# Editing a minibinder against a DUF302 protein

The target is a DUF302 domain-containing protein from Betaproteobacteria.

Target sequence: MIFSVESDKSFYEASVDLGEVLLRLGFVVLQVDDQGESLRNRGLACDEELKVFAVASPRLTEGLLAIEMRLGLALPWRLSVFTEEGVTRLGFLRPSIVLPALSPRAATLPLAEEFEARLRQAVEEAR

Starting binder sequence: DERFRRFFSADFRRAFRKLRSQFRDAARVLAEKGADSPEAQRLFRQFHRGFRRRYSGFDDFMKAQGLSSPAELFLALFRYFRRR

Here is the predicted structure of the unmutated complex.
């Protein structure tokens, strides 16, 4: 269901690098949410780190919505940088699993796989 | 000083090398906000968990060095490597 990789970078360094890679690869970065810091600012406990990048590939979005508008329920796609036992990871839910579950039409899978390949590239380059 | 060097096995060095960025970030926060700050303490805990996960001799090292907390671990390593 997920793709994730471990990184020797700190949470901060991986977060900066992922943002830069996403822009270089032509993603639109719609929002970046520091969820860990948000919880801590509200007085809640979060001893690990979590930052979420909401992204779009407009061309792929156009193609997906032309298949079925309900695919929009899974958009925008999100990538996360987080720590797990003090180890930095980068990852995302796999479009090739999620999108075909929402639309079984044959055209869905190839677009989902193209999207997943570009997300994987971003994570691998930022790692 | 020589007690630290005794634990600098290949496994220790490999584990520390994989955590250099985390160490550097925690050291920066230590310098900027002090060891007692919530942010420094959080980063000390993160470093402690990461080192424990990566270094199989972790418990023996902590015991031999008389270290019992994430802050004690980080500060001992920080003092040692600052002199290098």
């Amino acid at each position: 269901m997920i793709f994730s990789v471990e990184s020797d970078k700190s949470f901060y360094e991986a977060s900066v690098d992922l943002g830069e890679v996403l822009l270089r690869l032509g993603f639109v970065v719609l929002q970046v949410d520091d969820q860990g810091e948000s919880l801590r600012n509200r007085g809640l406990a979060c001893d690990e780190e979590l930052k979420v990048f909401a992204v779009a590939s407009p061309r792929l979005t156009e193609g997906l919505l032309a298949i079925e508008m309900r695919l929009g329920l899974a958009l925008p796609w999100r990538l996360s940088v987080f720590t797990e036992e003090g180890v930095t990871r980068l990852g995302f839910l796999r479009p090739s699993i999620v999108l075909p579950a929402l639309s079984p039409r044959a055209a869905t899978l190839p677009l989902a796989e193209e999207f997943e390949a570009r997300l994987r590239q971003a994570v691998e380059e930022a790692r | 000083d020589e007690r630290f060097r005794r634990f600098f096995s290949a496994d220790f060095r490999r584990a520390f090398r994989k955590l250099r960025s985390q160490f550097r970030d925690a050291a920066r926060v230590l310098a900027e906000k002090g060891a007692d700050s919530p942010e420094a303490q959080r980063l000390f805990r993160q470093f402690h968990r990461g080192f424990r996960r990566r270094y199989s001799g972790f418990d023996d090292f902590m015991k031999a060095q008389g270290l019992s907390s994430p802050a004690e671990l980080f500060l001992a390593l920080f003092r040692y490597f600052r002199r290098r």

Nothing here is measured experimentally; all structures and binding effects are computational predictions.

## 1. Mutant Q46N

Q46N shortens an amide side chain in binder helix 3. The starting design, our first parent sequence, cannot be placed reliably on the target, so Q46 has no known contacts. The edit is predicted to be neutral and is not kept. N46 hydrogen-bonds to the backbone of target D47, but this brings no evident advantage.

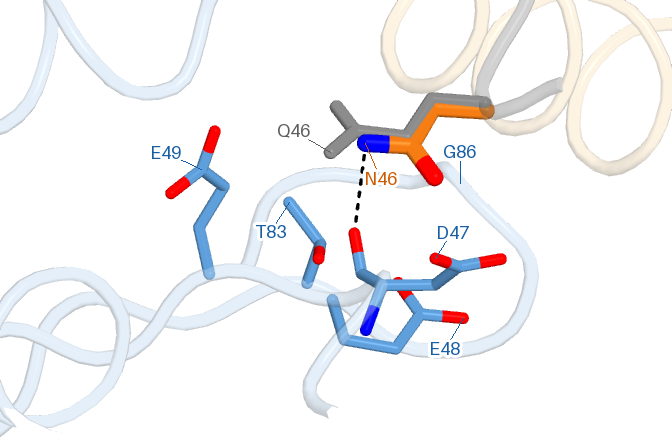
Q46N, with the old side chain in gray, the new one in orange, and target D47, E48, E49, T83 and G86 in blue. The close-ups each come from a single predicted structure, whose polar contacts are dashed; only those that persist from model to model count as bonds in the text.

## 2. Mutant D25H

D25H replaces a helix 2 aspartate, whose partners are undefined, with histidine. The mutant comes out level, and the parent sequence stays. H25 rests against target S10 and Y12, suggesting that the ring fits but adds little.

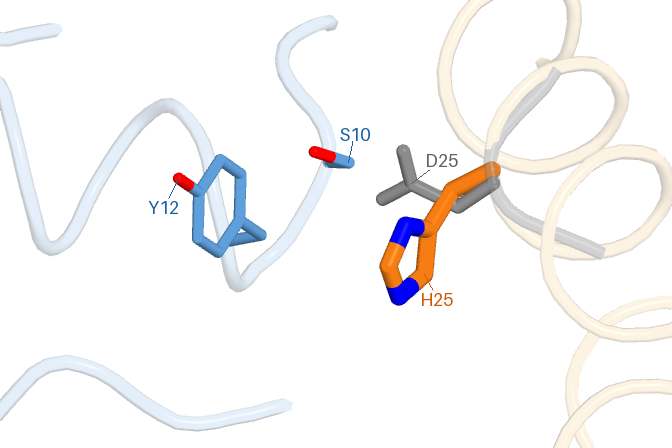
D25H beside target S10 and Y12.

## 3. Mutant K18V

K18V trades a helix 2 lysine, also without assignable contacts, for a short hydrophobic residue. By the score the two designs are equivalent, so K18 remains. Neither docks convincingly, which leaves the value of this charge open.

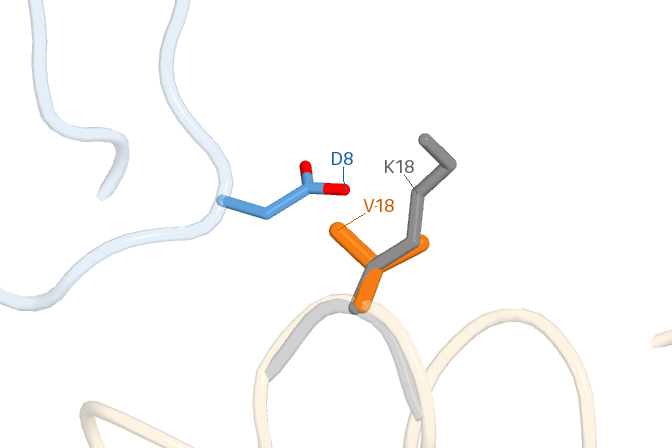
K18V beside target D8.

## 4. Mutant Q22F

Q22F puts an aromatic ring in place of a helix 2 glutamine with no established partner. The prediction shows little change, and the edit is dropped. Placement remains uncertain, so extra hydrophobic surface here seems insufficient to anchor the binder.

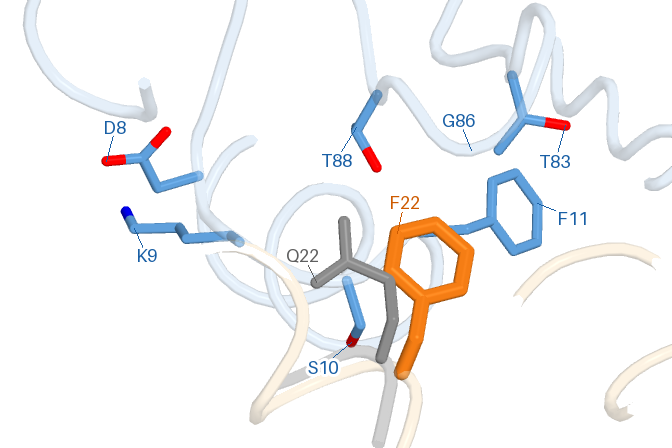
Q22F with target residues including D8, K9, S10 and G86.

## 5. Mutant R24H/R45H

R24H/R45H replaces arginines in helices 2 and 3, whose contacts are unresolved, with mostly uncharged histidines. The pair is predicted to be deleterious and is discarded. No reliable complex emerges. Losing positive charge may reduce attraction to the acidic target, but neither edit can be blamed individually.

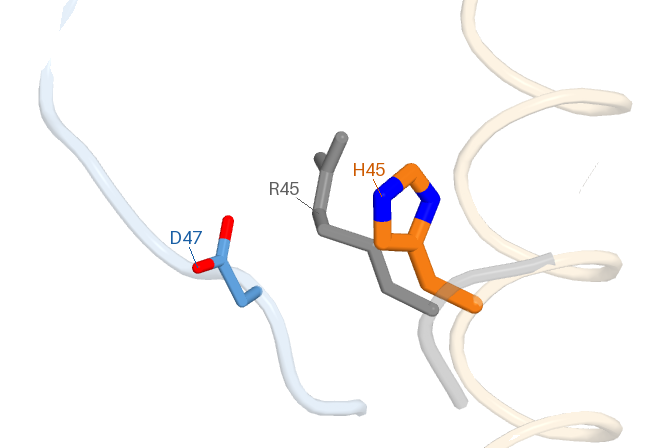
R45H beside target D47.

## 6. Mutant R49W

R49W substitutes bulky tryptophan for a helix 3 arginine with unknown partners. The mutant roughly ties with the parent sequence, which is retained. Its position on the target is still unsettled, leaving no contacts to interpret.

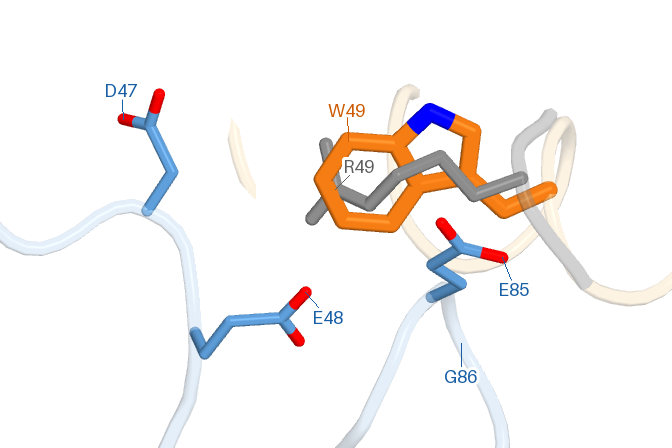
R49W with target D47, E48, E85 and G86.

## 7. Mutant S68E

S68E adds a negative charge in a binder loop, where the serine has no defined contacts. This mutant comes out ahead in the prediction and becomes the parent sequence. The binder now docks in a definite orientation, yet E68 makes no persistent contact with the target. The effect is presumably indirect, and the contacts do not explain it.

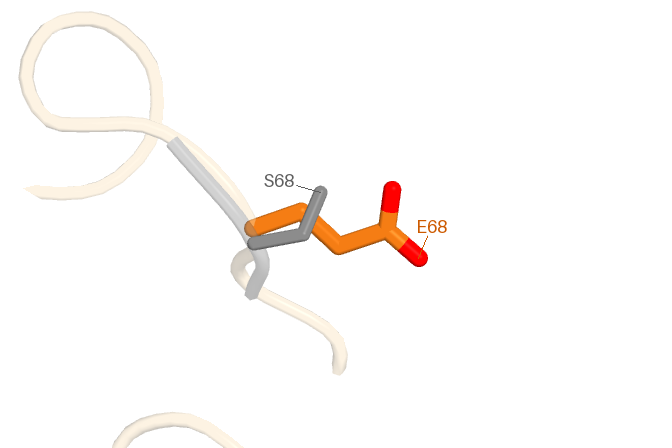
S68E, with no target residue near enough to draw.

## 8. Mutant S21T

S21T adds a methyl group in helix 2. Binder S21 lies against target K9 and S10, hydrogen-bonding to E13 and to both the backbone and side chain of S10. The mutant is inferior by the score, so serine stays. Reliable docking is lost. Threonine keeps the hydroxyl, but its branch probably crowds this closely fitted polar site.

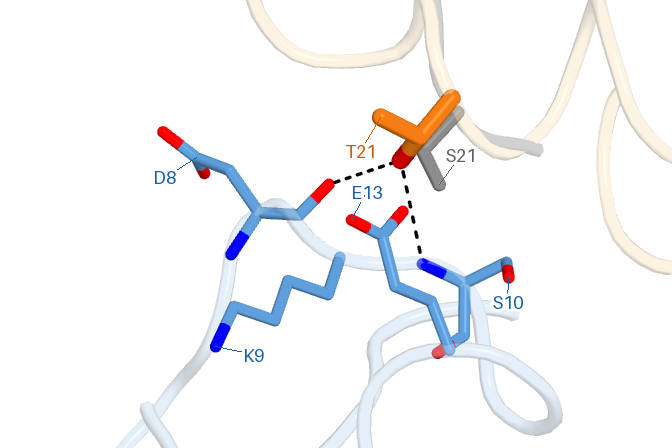
S21T with target D8, K9, S10 and E13.

## 9. Mutant L43F

L43F enlarges a helix 3 leucine that only grazes target E49. The mutant comes out behind in the prediction and is set aside. It has no dependable binding orientation. Since leucine offers so little direct contact, the ring may instead disturb the binder's own packing or obstruct its approach.

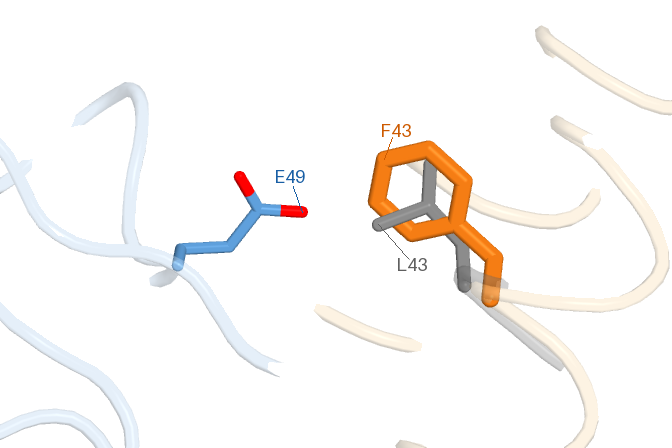
L43F beside target E49.

## 10. Mutant R42Y

R42Y exchanges a helix 3 arginine for tyrosine. Binder R42 forms a salt bridge with target E49 and lies against D47 and the similarly charged R40. The edit is predicted to be strongly deleterious and is rejected. The complex becomes uncertain. Tyrosine cannot supply the salt bridge, which likely matters more than any repulsion from target R40.

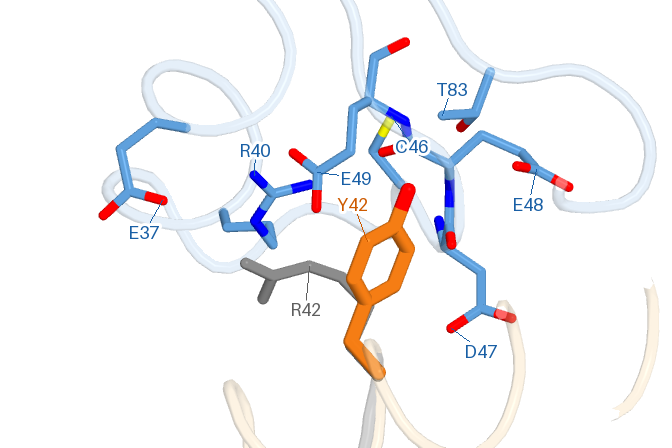
R42Y overlaid on the parent sequence's pose, with target residues including R40, D47 and E49.

## 11. Mutant R49K

R49K keeps a positive charge in helix 3. Binder R49 forms salt bridges with target D47 and E48, hydrogen-bonds to the D47 backbone and touches E85. The predicted effect is neutral, and arginine stays.

K49 retains only the salt bridges. Elsewhere, binder R53 loses its bridges to target E6 and E85, and binder R54 its bridge to E6. Those pairings appear dispensable here, and either cation seems adequate at position 49.

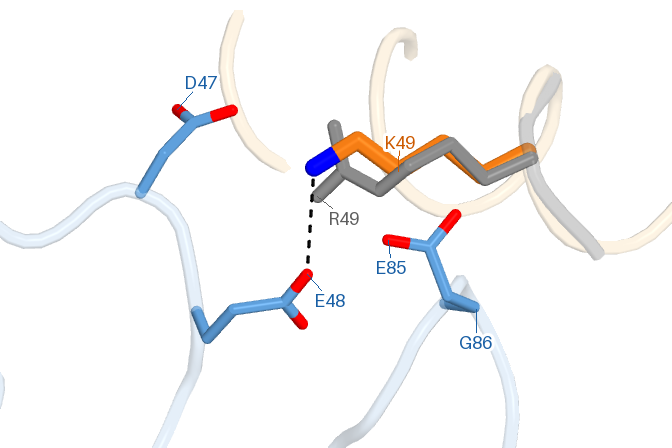
R49K with target D47, E48, E85 and G86.

## 12. Mutant K18R

K18R changes the helix 2 lysine that now rests against target D8 and forms a salt bridge with it. The mutant is superior by the score, and K18R joins S68E in the parent sequence.

R18 keeps those contacts and adds a bridge to target E6, while binder R54 gains one to target D8. Arginine's longer reach and broad guanidinium group probably let it engage both acids. Valine's earlier neutrality may reflect a binder with no settled interface to lose.

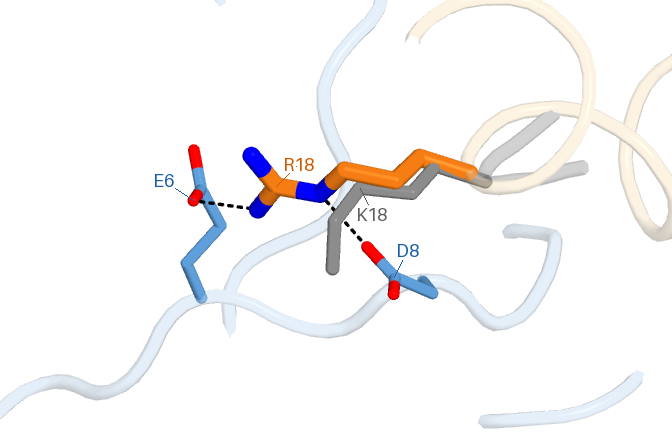
K18R with target E6 and D8.

## 13. Mutant R53H/R54T

R53H/R54T replaces adjacent helix 3 arginines. Binder R53 forms a salt bridge with target E6 and touches V87, while binder R54 pairs with target D8. The mutant comes out far behind in the prediction and is not carried forward.

H53 still touches target V87 and hydrogen-bonds to E85, but T54 has no lasting partner. Losing the salt bridges is a plausible cause, although the two edits' contributions cannot be separated.

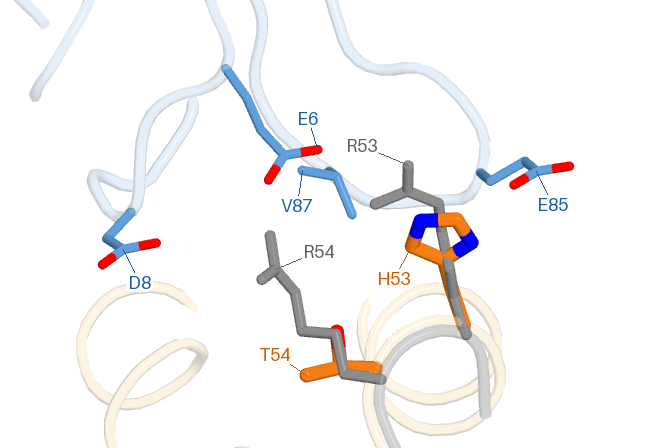
R53H/R54T with target E6, D8, E85 and V87.

## 14. Mutant D25I

D25I makes a helix 2 position hydrophobic where aspartate now leans on target S10. By the score this mutant is greatly inferior, so D25 remains. The binder can no longer be placed reliably. Histidine's earlier neutrality suggests that polarity or shape matters more than negative charge, though that comparison uses a different parent sequence.

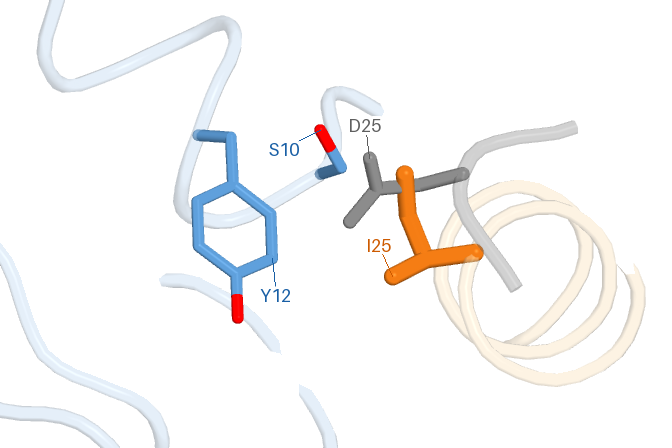
D25I beside target S10 and Y12.

## 15. Mutant Q46I

Q46I makes a helix 3 position hydrophobic. Binder Q46 now lies against target E49 and hydrogen-bonds to it and to the D47 backbone. The edit is predicted to be beneficial and enters the parent sequence.

I46 nestles against target E48, E49 and G86. Binder Q22 gains a hydrogen bond to the target G86 backbone, while binder R42 loses its packing against target D47. Even glutamates offer nonpolar carbons, and fitting against them may outweigh the lost hydrogen bonds. This agrees with the lack of gain from polar asparagine.

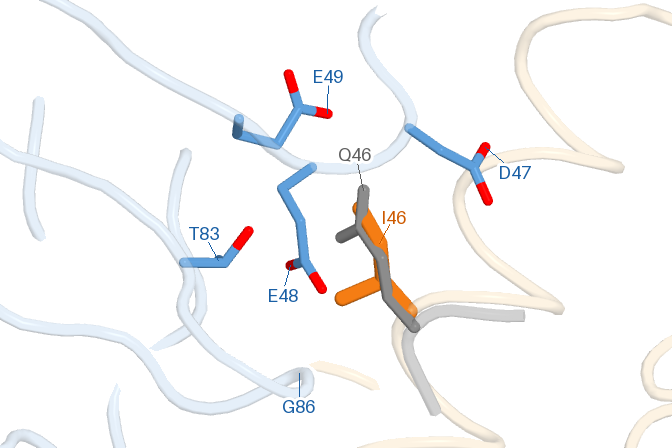
Q46I with target D47, E48, E49, T83 and G86.

## 16. Mutant F7Y

F7Y adds a hydroxyl to a helix 1 ring that has no consistent contact with the target. The prediction is essentially unchanged, and F7 stays. Y7 finds no stable partner either, probably because it lies outside the interface.

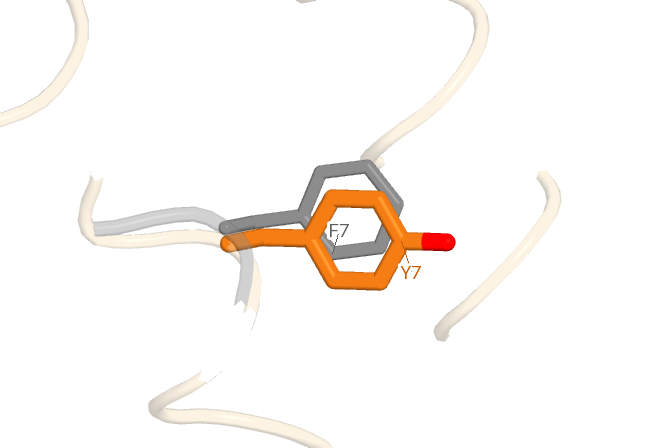
F7Y, with no target residue near enough to draw.

## 17. Mutant Q22N/H48A

Q22N/H48A shortens two binder side chains. In helix 2, Q22 touches target S10 and hydrogen-bonds to the G86 backbone; in helix 3, H48 has no regular target partner. The mutant comes out ahead in the prediction, and both edits are kept.

N22 still touches target S10 but lacks the hydrogen bond, and A48 does not engage the target. These contacts do not explain the gain, and neither edit can take the credit alone.

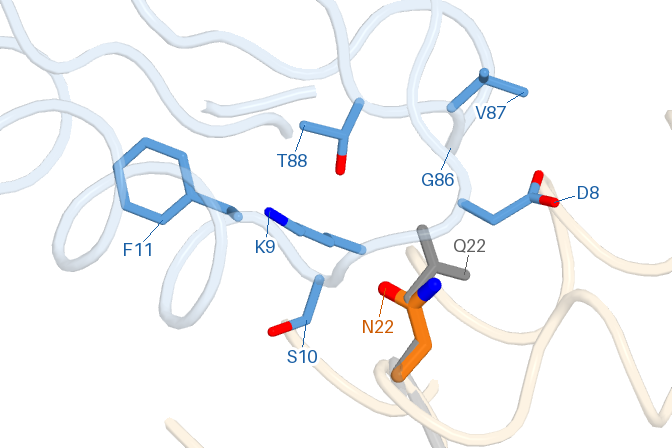
Q22N with target residues including K9, S10 and G86.

## The final design and what the target wants

The best design carries K18R/Q22N/Q46I/H48A/S68E. It is far superior to the start by the score, and its interface is predicted with confidence.

Final binder sequence: DERFRRFFSADFRRAFRRLRSNFRDAARVLAEKGADSPEAQRLFRIFARGFRRRYSGFDDFMKAQGLESPAELFLALFRYFRRR

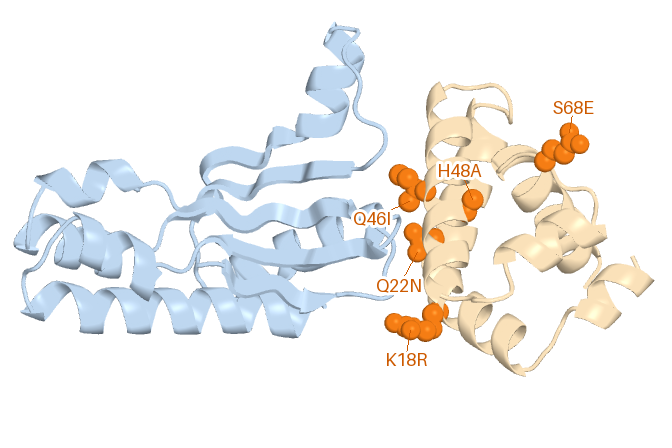
The final complex, with the target in pale blue, the binder in pale orange, and side chains that differ from the start as orange spheres.

The predictions favor long, positively charged side chains on helices 2 and 3, facing the target's acids. Binder R18 pairs with target E6 and D8, and in the same way R24 pairs with E13, R42 with E49, R45 with D47, R49 with D47 and E48, and R54 with D8. Binder R53 and R54 also lie against target V87. Arginine is preferred to lysine at position 18, whereas either serves at 49.

Between these charges, the predictions favor a close fit: a small serine at 21 to hydrogen-bond with target S10 and E13, and isoleucine at 46 against target E48, E49 and G86. Short polar residues at binder positions 22 and 25 touch target S10. Binder E68 and the N22/A48 pair are also favored, for reasons the contacts leave unclear.

The predictions disfavor added bulk at binder positions 21 and 43, isoleucine at 25, tyrosine at 42, and replacing the arginine pairs at 24/45 or 53/54 with shorter, largely uncharged residues.